The starting design is a 63-residue minibinder whose three helices lie mostly against the strands of its target, a general stress protein FMN-binding split barrel domain-containing protein.

Target sequence: MTSDPTSVQKIAELAKGIDFAMLTTVDENGDFVSRPMAQQRTDFDGNLWFLSSRDSRKVAQLTANPRVGVALTSRDVWVSVNGTAEVLTDGDKAEELWSPQMEGWFPQGPRDDSVVVVKVTGETAEYWDTPGGLVASVLSLVKVKTTGERYHGNENEVVEL

Starting binder: GKEEWEEFKEQVRRMMAGMARSGSEDFRRGAEKNRAEHERVFAEFDEKGEYSPNAFFAYMDKQ

Here is the predicted structure of the unmutated complex.
């Protein structure tokens, strides 16, 4: 699956400075379950990155069903990303994502076995410029194949909320 | 502090209100159940005097 740099750049600009995210996963019953995740210090590059406890329900859920949604808001902006997640053991990446806030949750440090990285690969995004806005834009974050197996750019939609 | 905690709760509420209005069924379909669960946990924290967003993140990480 190939990222669309224009759509990715748009979401990256909108997501700057957002404090934390809501991660939505699918549980064993097919229900959507959401929880807040601490802000990570990486720019959006088509992926969203989180630290998590290995033993958490969300990790078990993502291992069974990688379908995810991530919501990000600021005072002025709503952004959401749908895609898929993978759970990685990656001490180098965990150090890159680390912040002082994490020391309280993971006192053994970023390389301890209890720490995993959740990598979300974005597939579609939705944004609206004002909280409670009546209109949203929908972007594909990936290029899609068409006849002859050539890629096209994304088609944006404007939808009434 | 309690002021920080109250602001954090409002931020989470705003996020969940947006999820309920999203064009994506993935966000909408669970929105009320998730909202109710977060309000229940907020009430538990308030009752205990646990006014800490960091403690809330840690609690929810285990759920």
């Amino acid at each position: 699956m190939t990222s669309d740099p224009t759509s990715v750049q748009k979401i990256a600009e909108l997501a700057k400075g957002i404090d934390f995210a809501m991660l939505t996963t699918v549980d064993e019953n097919g229900d959507f379950v959401s929880r807040p995740m601490a802000q990570q210090r990486t720019d959006f590059d088509g992926n969203l990155w989180f630290l998590s406890s290995r033993d958490s329900r969300k990790v078990a859920q993502l291992t069974a069903n990688p379908r995810v949604g991530v919501a990000l808001t600021s005072r002025d902006v709503w952004v959401s990303v749908n895609g898929t997640a993978e759970v990685l053991t990656d001490g180098d990446k965990a150090e890159e994502l680390w912040s002082p806030q994490m020391e309280g949750w993971f006192p053994q440090g970023p390389r301890d076995d209890s720490v995993v990285v959740v990598k979300v690969t974005g597939e579609t995004a939705e944004y609206w410029d004002t909280p409670g806005g009546l209109v949203a834009s929908v972007l594909s974050l990936v290029k899609v194949k068409t006849t002859g197996e050539r890629y096209h750019g994304n088609e944006n939609e404007v939808v009434e909320l | 502090g309690k002021e920080e905690w109250e602001e954090f709760k409002e931020q989470v509420r705003r996020m969940m209100a947006g999820m309920a209005r999203s064009g994506s069924e993935d966000f909408r379909r669970g929105a009320e159940k998730n909202r109710a669960e977060h309000e229940r946990v907020f009430a538990e924290f308030d009752e205990k005097g646990e006014y800490s967003p960091n403690a809330f993140f840690a609690y929810m990480d285990k759920q």

All structures and effects of substitutions described here are computed, not measured. Binder helix 1 covers target F20 and M22, and the following loop hydrogen-bonds to target N82 and E126. Helix 2 lies across the strands around target F32 and G69, while helix 3 meets target P36, K58 and W105. Each variant carries substitutions in the template, meaning the best binder so far.

D26->I replaces a helix 2 aspartate that rests on target F32 and forms a salt bridge with target R67. The variant is predicted to bind more tightly and becomes the template. The isoleucine contacts target T24, F32, V68 and G69, suggesting that nonpolar packing is worth more here than the charge pair.

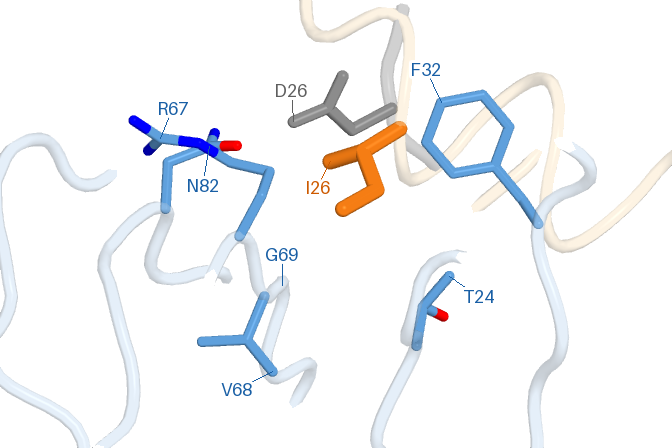
D26->I, with the old side chain gray, the new one orange and target residues including T24, F32, R67 and V68 blue. Only one of the repeated predictions is pictured each time, with dashes for its possible hydrogen bonds; the text follows the consensus of the predictions, so the two can differ.

S24->L changes the loop serine that hydrogen-bonds to target N82. Predicted affinity falls sharply. Leucine only grazes target E126, and binder M19 and R21 lose contacts with target W78, W128 and G133. The loop probably needs a small polar residue here to sit properly.

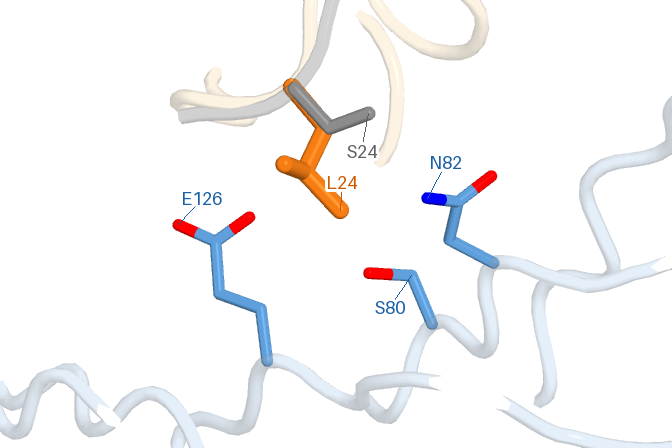
S24->L beside target S80, N82 and E126.

G18->M, I26->S and K62->W come together. Binder I26 fills the patch by target F32, while G18 lightly touches target W78 and W128, and K62 skims target R57. This variant is predicted to bind more weakly. Methionine reaches both target tryptophans and the new tryptophan makes little contact, while serine keeps only target F32. Lost packing at position 26 is a plausible cause, though not an isolated one.

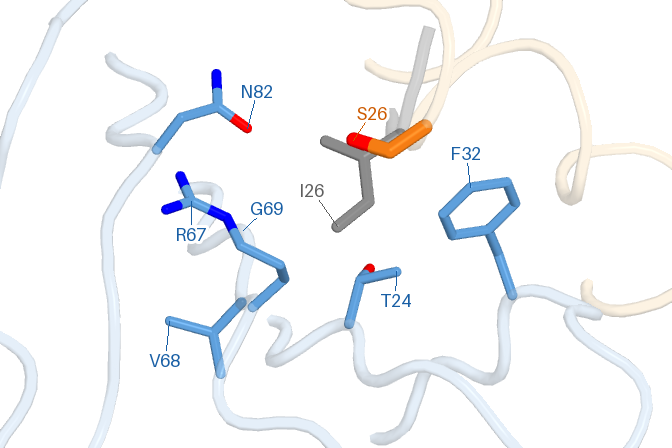
I26->S with target T24, F32, V68 and G69.

I26->Q alters the same patch, alongside D61->Q, at a salt bridge to target K58, and Q63->D, at a backbone hydrogen bond to target R57. The combination is predicted to be damaging. The new aspartate pairs with target R35 and R57, but binder Q26 loses target T24 and G69, and binder Q61 trades its salt bridge for contact with target W105 and F106. The losses apparently outweigh the gains.

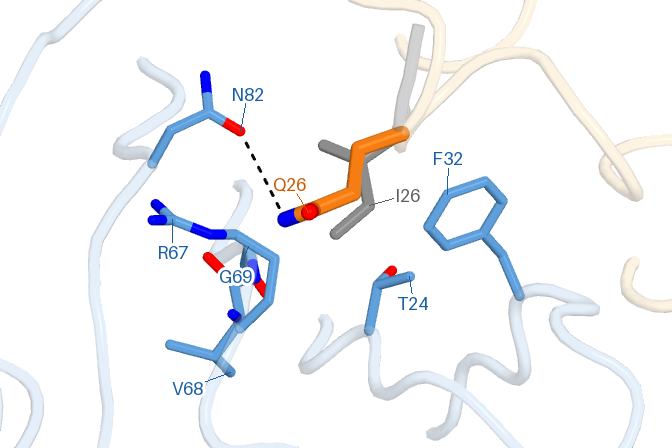
I26->Q with target T24, F32, V68 and G69.

V12->I, R21->W and S22->K span helix 1 and the loop. The valine brushes target F20 and M22, the arginine lies on target W128 and bonds to the target G133 backbone, and the serine hydrogen-bonds to target E126. Predicted binding is far weaker. Isoleucine gains packing and lysine lies against target W78 and W128, but tryptophan hardly engages, and binder positions 22 and 23 both lose their bonds to target E126. A displaced loop may be responsible.

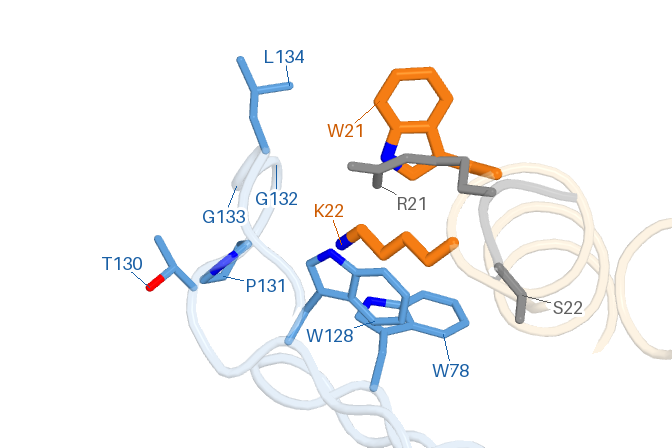
R21->W and S22->K near target W78, W128, G133 and L134.

S22->Y, H38->Q and M60->E replace that same serine, a histidine loosely touching target M22 and S34 to P36, and a methionine on target P36. Predicted affinity drops. Tyrosine reaches target W78 and W128 and glutamine meets target P36, but glutamate makes little contact. Both bonds to target E126 are again missing, which hints that extra packing cannot replace them.

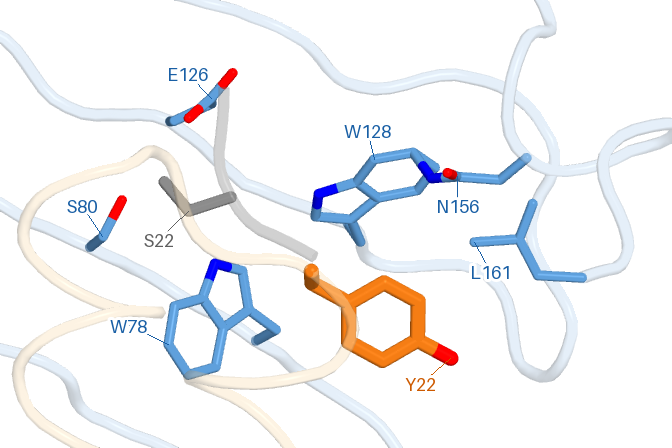
S22->Y among target W78, E126 and W128.

M60->W changes only the helix 3 methionine resting on target P36. It is predicted to be advantageous and joins the template. Tryptophan covers target R35 as well as P36, and binder D61 gains hydrogen bonds to target S53. The broad ring likely suits the flat surfaces that arginine and proline offer.

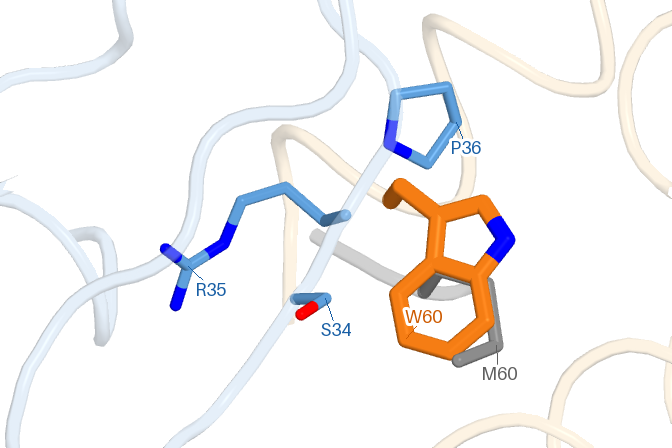
M60->W against target S34, R35 and P36.

K33->Q replaces a helix 2 lysine that, in this template, only skims target D31 and F32. Predicted affinity is essentially unchanged, so the template stays. Glutamine bonds to the target F32 backbone and binder R29 pairs with target D31, but such polar contacts may gain little over contact with water.

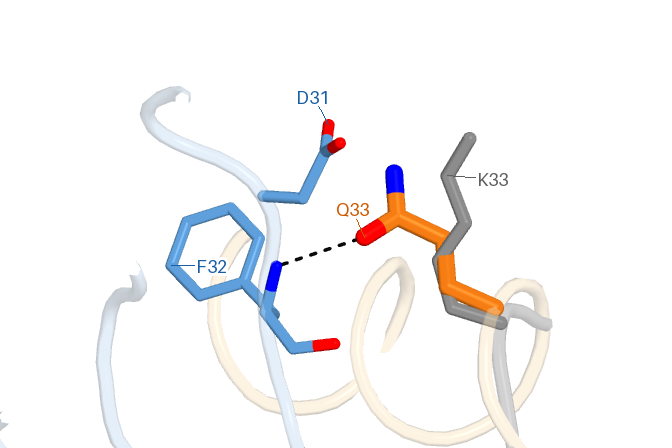
K33->Q next to target D31 and F32.

R29->P, A58->T and D61->N affect an arginine on target F32, an alanine on target W105 and the aspartate bonded to target S53 and K58. The variant is predicted to bind more weakly. Proline keeps its contact and threonine adds a hydrogen bond to target W105, but asparagine loses the salt bridge and the bonds to target S53. Either that loss or proline's strain on helix 2 could explain the result.

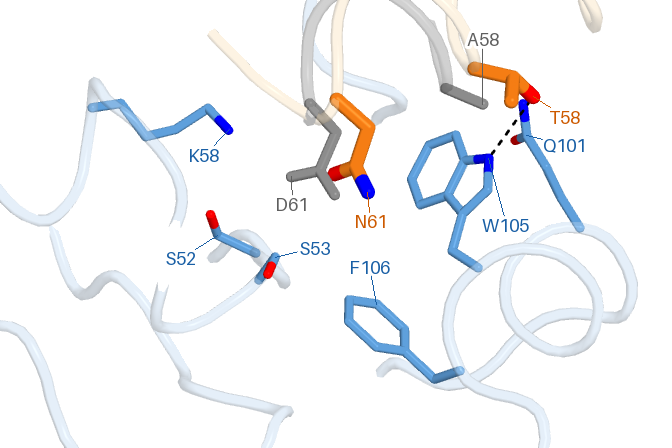
D61->N and A58->T near target S53, K58 and W105.

M15->T changes a methionine spread over target F20 to M22 and A71 to T73. It comes with R21->A, at the contact with target W128 and G133, and K33->Q, beside target F32. The set is predicted to be tolerated, without gain, and is not kept. Threonine hydrogen-bonds to target T73 and glutamine to the target F32 backbone, while alanine makes almost no contact. The long side chains seem dispensable, unless the new bonds offset their loss.

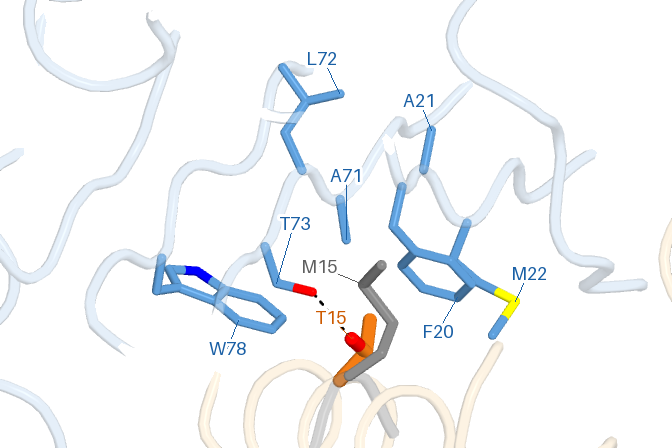
M15->T with target F20, M22, T73 and W78.

M15->V shortens that methionine, together with F27->V, where the ring covers target G69 to A71, S80 and V81, and H38->R, where the histidine now meets target M22. Predicted affinity falls. Binder V15 keeps most contacts and the arginine bonds to the target S34 backbone, but binder V27 retains only target G69 and S80. Valine may be too short there, and it also favors helices less.

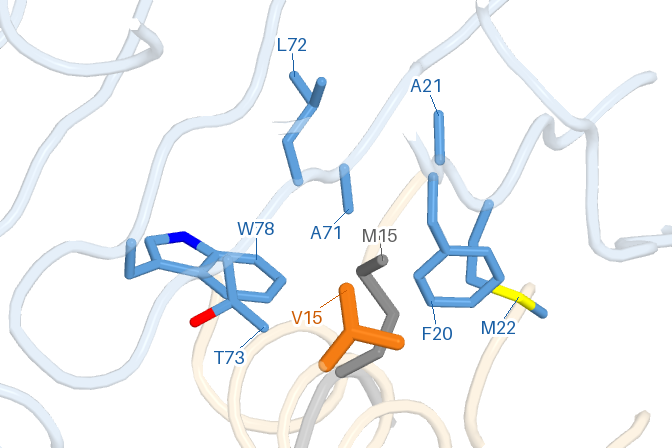
M15->V with target F20, M22, A71 and T73.

F27->L alone replaces the ring lying across those target strands. Predicted binding holds steady, and the template is unchanged. Leucine touches just target G69 and V70, so the ring's wider reach appears unnecessary.

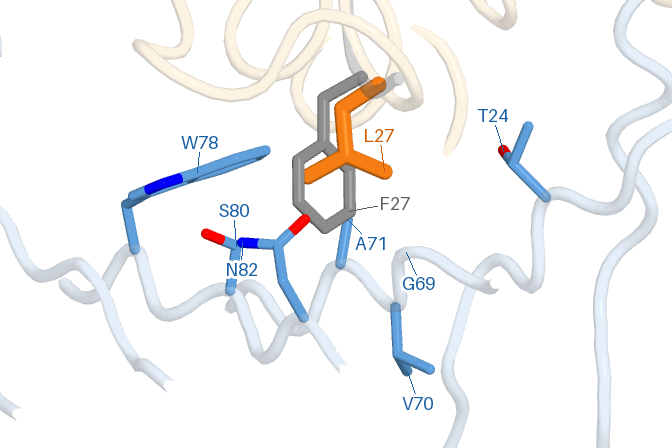
F27->L over target G69, V70, A71 and S80.

Q11->R changes a helix 1 glutamine lying against target F20. The variant is predicted to bind about as tightly as the template and is set aside. Arginine keeps that contact, pairs with target D19 and bonds to the target T73 backbone. The cost of ordering a flexible, charged side chain may cancel these additions.

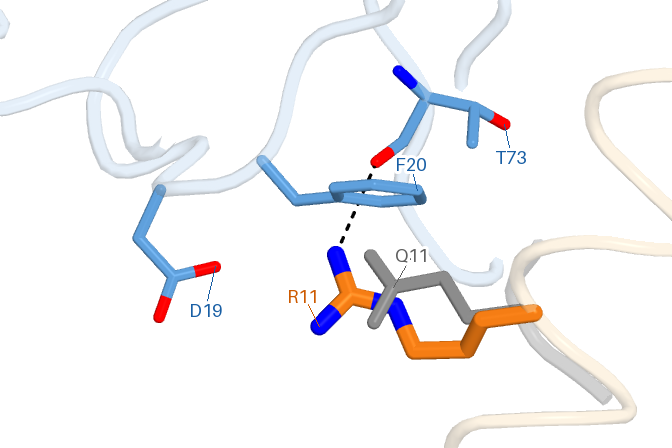
Q11->R beside target D19, F20 and T73.

R21->M removes the arginine that contacts target W128, G132 and G133. Predicted affinity stays level, and the arginine is retained. Methionine touches only target W128, suggesting that the hydrogen bond to the target G133 backbone contributes little.

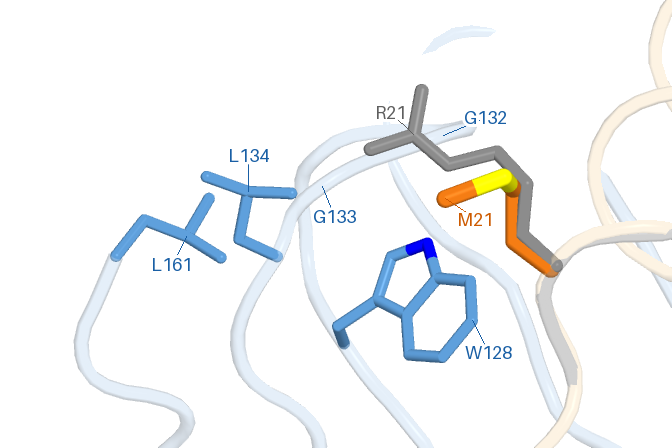
R21->M near target W128, G132 and G133.

F8->S, F27->L and F57->L replace three rings, which sit respectively on target F20, on the strands around target V70, and among target F20, P36 to A38 and W105. The trio is predicted to be neutral and is not carried forward. Serine nearly loses contact and binder L27 covers less surface, but binder L57 keeps all the ring's partners. None of these positions seems to require an aromatic residue.

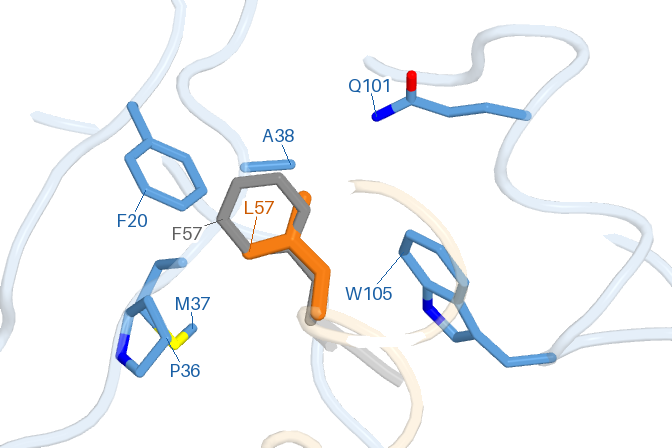
F57->L among target F20, P36, M37, A38 and W105.

E7->W changes a helix 1 glutamate with no lasting target contact in the template. Predicted binding is much the same, so the glutamate stays. Tryptophan merely brushes target D19, probably too near the rim for its bulk to count.

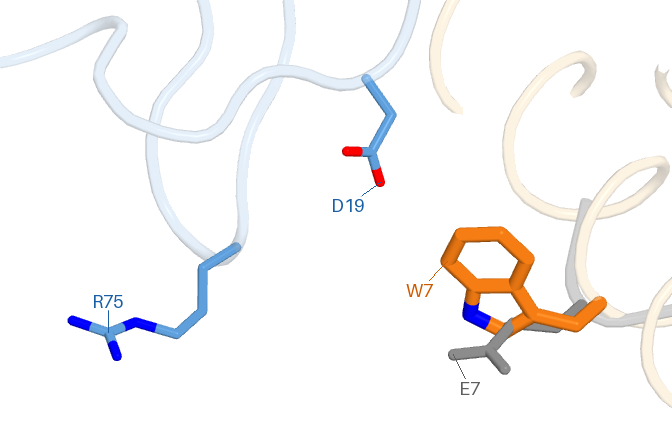
E7->W near target D19 and R75.

R14->P replaces an arginine in light contact with target S74, R75 and W78. The substitution is predicted to be damaging. Proline makes no stable contact, and neighboring binder M15 loses target A71 and L72. Lacking a backbone amide hydrogen, proline likely distorts helix 1.

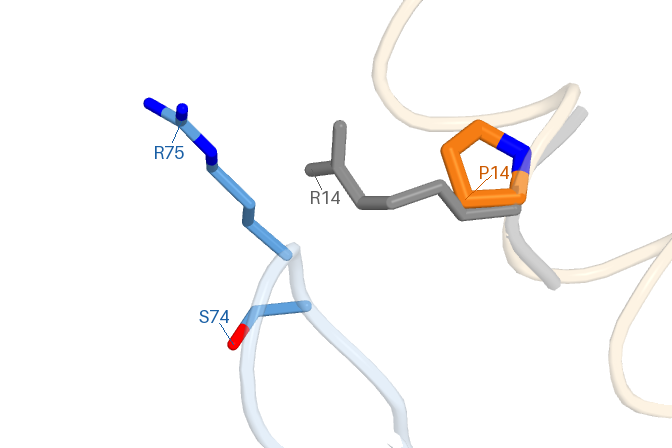
R14->P beside target S74 and R75.

F8->I, F27->W and H38->S alter residues resting on target F20, the strands around target V70, and target M22, respectively. Predicted affinity falls steeply. Isoleucine and serine lose touch with the target. Tryptophan hydrogen-bonds to target N82, while binder S24 loses its own bond there and binder I26 loses target T24 and V68. The larger ring may crowd its neighbors, though the other substitutions could contribute.

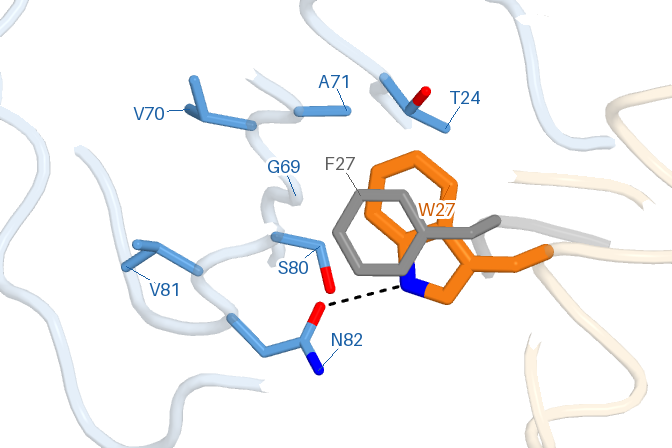
F27->W with target T24, G69, V70, A71 and N82.

M15->T, M16->F and F27->L replace the methionine spanning target F20 and T73, the adjacent methionine on target M22, and the ring over target V70. The variant is predicted to bind more tightly and becomes the template. Threonine hydrogen-bonds to target T73, phenylalanine bridges target M22 and S34, and leucine sits on target G69 and V70. Since the other two substitutions appeared in neutral variants, M16->F is a plausible source of the gain, but it is never tested alone and the three may cooperate.

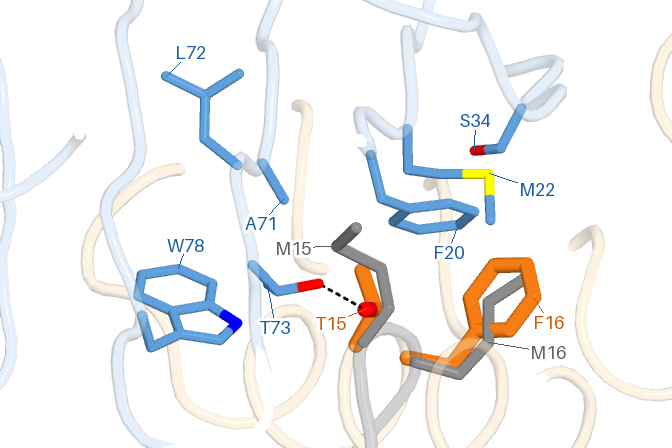
M15->T and M16->F with target F20, M22, S34 and T73.

This template is the best design overall. It carries M15->T, M16->F, D26->I, F27->L and M60->W and is predicted to bind far more tightly than the start, with a confidently modelled interface.

Final binder: GKEEWEEFKEQVRRTFAGMARSGSEILRRGAEKNRAEHERVFAEFDEKGEYSPNAFFAYWDKQ

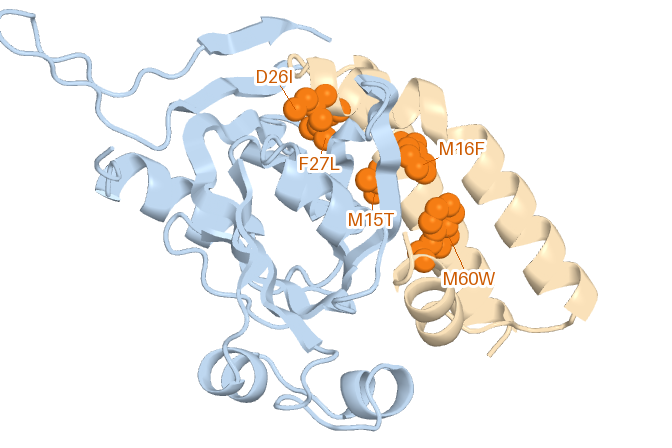
The final complex, with the target pale blue, the binder pale orange and the side chains that differ from the start as orange spheres.

The predictions favor a binder that lays well-fitted nonpolar side chains across the target's strands. The clearest cases are isoleucine at binder position 26, by target T24, F32 and V68, and tryptophan at 60, over target R35 and P36. Phenylalanine at 16, on target M22, is favored in combination with threonine at 15 and leucine at 27. Binder positions 27 and 57 accept leucine or phenylalanine, while 7, 11, 21 and 33 are indifferent to the single substitutions tried.

The predictions also favor keeping the polar anchors: binder S24 for target N82 and, judging from combined substitutions, binder S22 and the G23 backbone for target E126, and binder D61 for target S53 and K58. Binder N34, N54 and F56 also contact the target but are never varied. The features to avoid, mostly inferred from combinations, are bulky residues at binder positions 22 and 24, polar ones at 26, valine or tryptophan at 27, loss of the charge at 61, and proline within the contacting helices.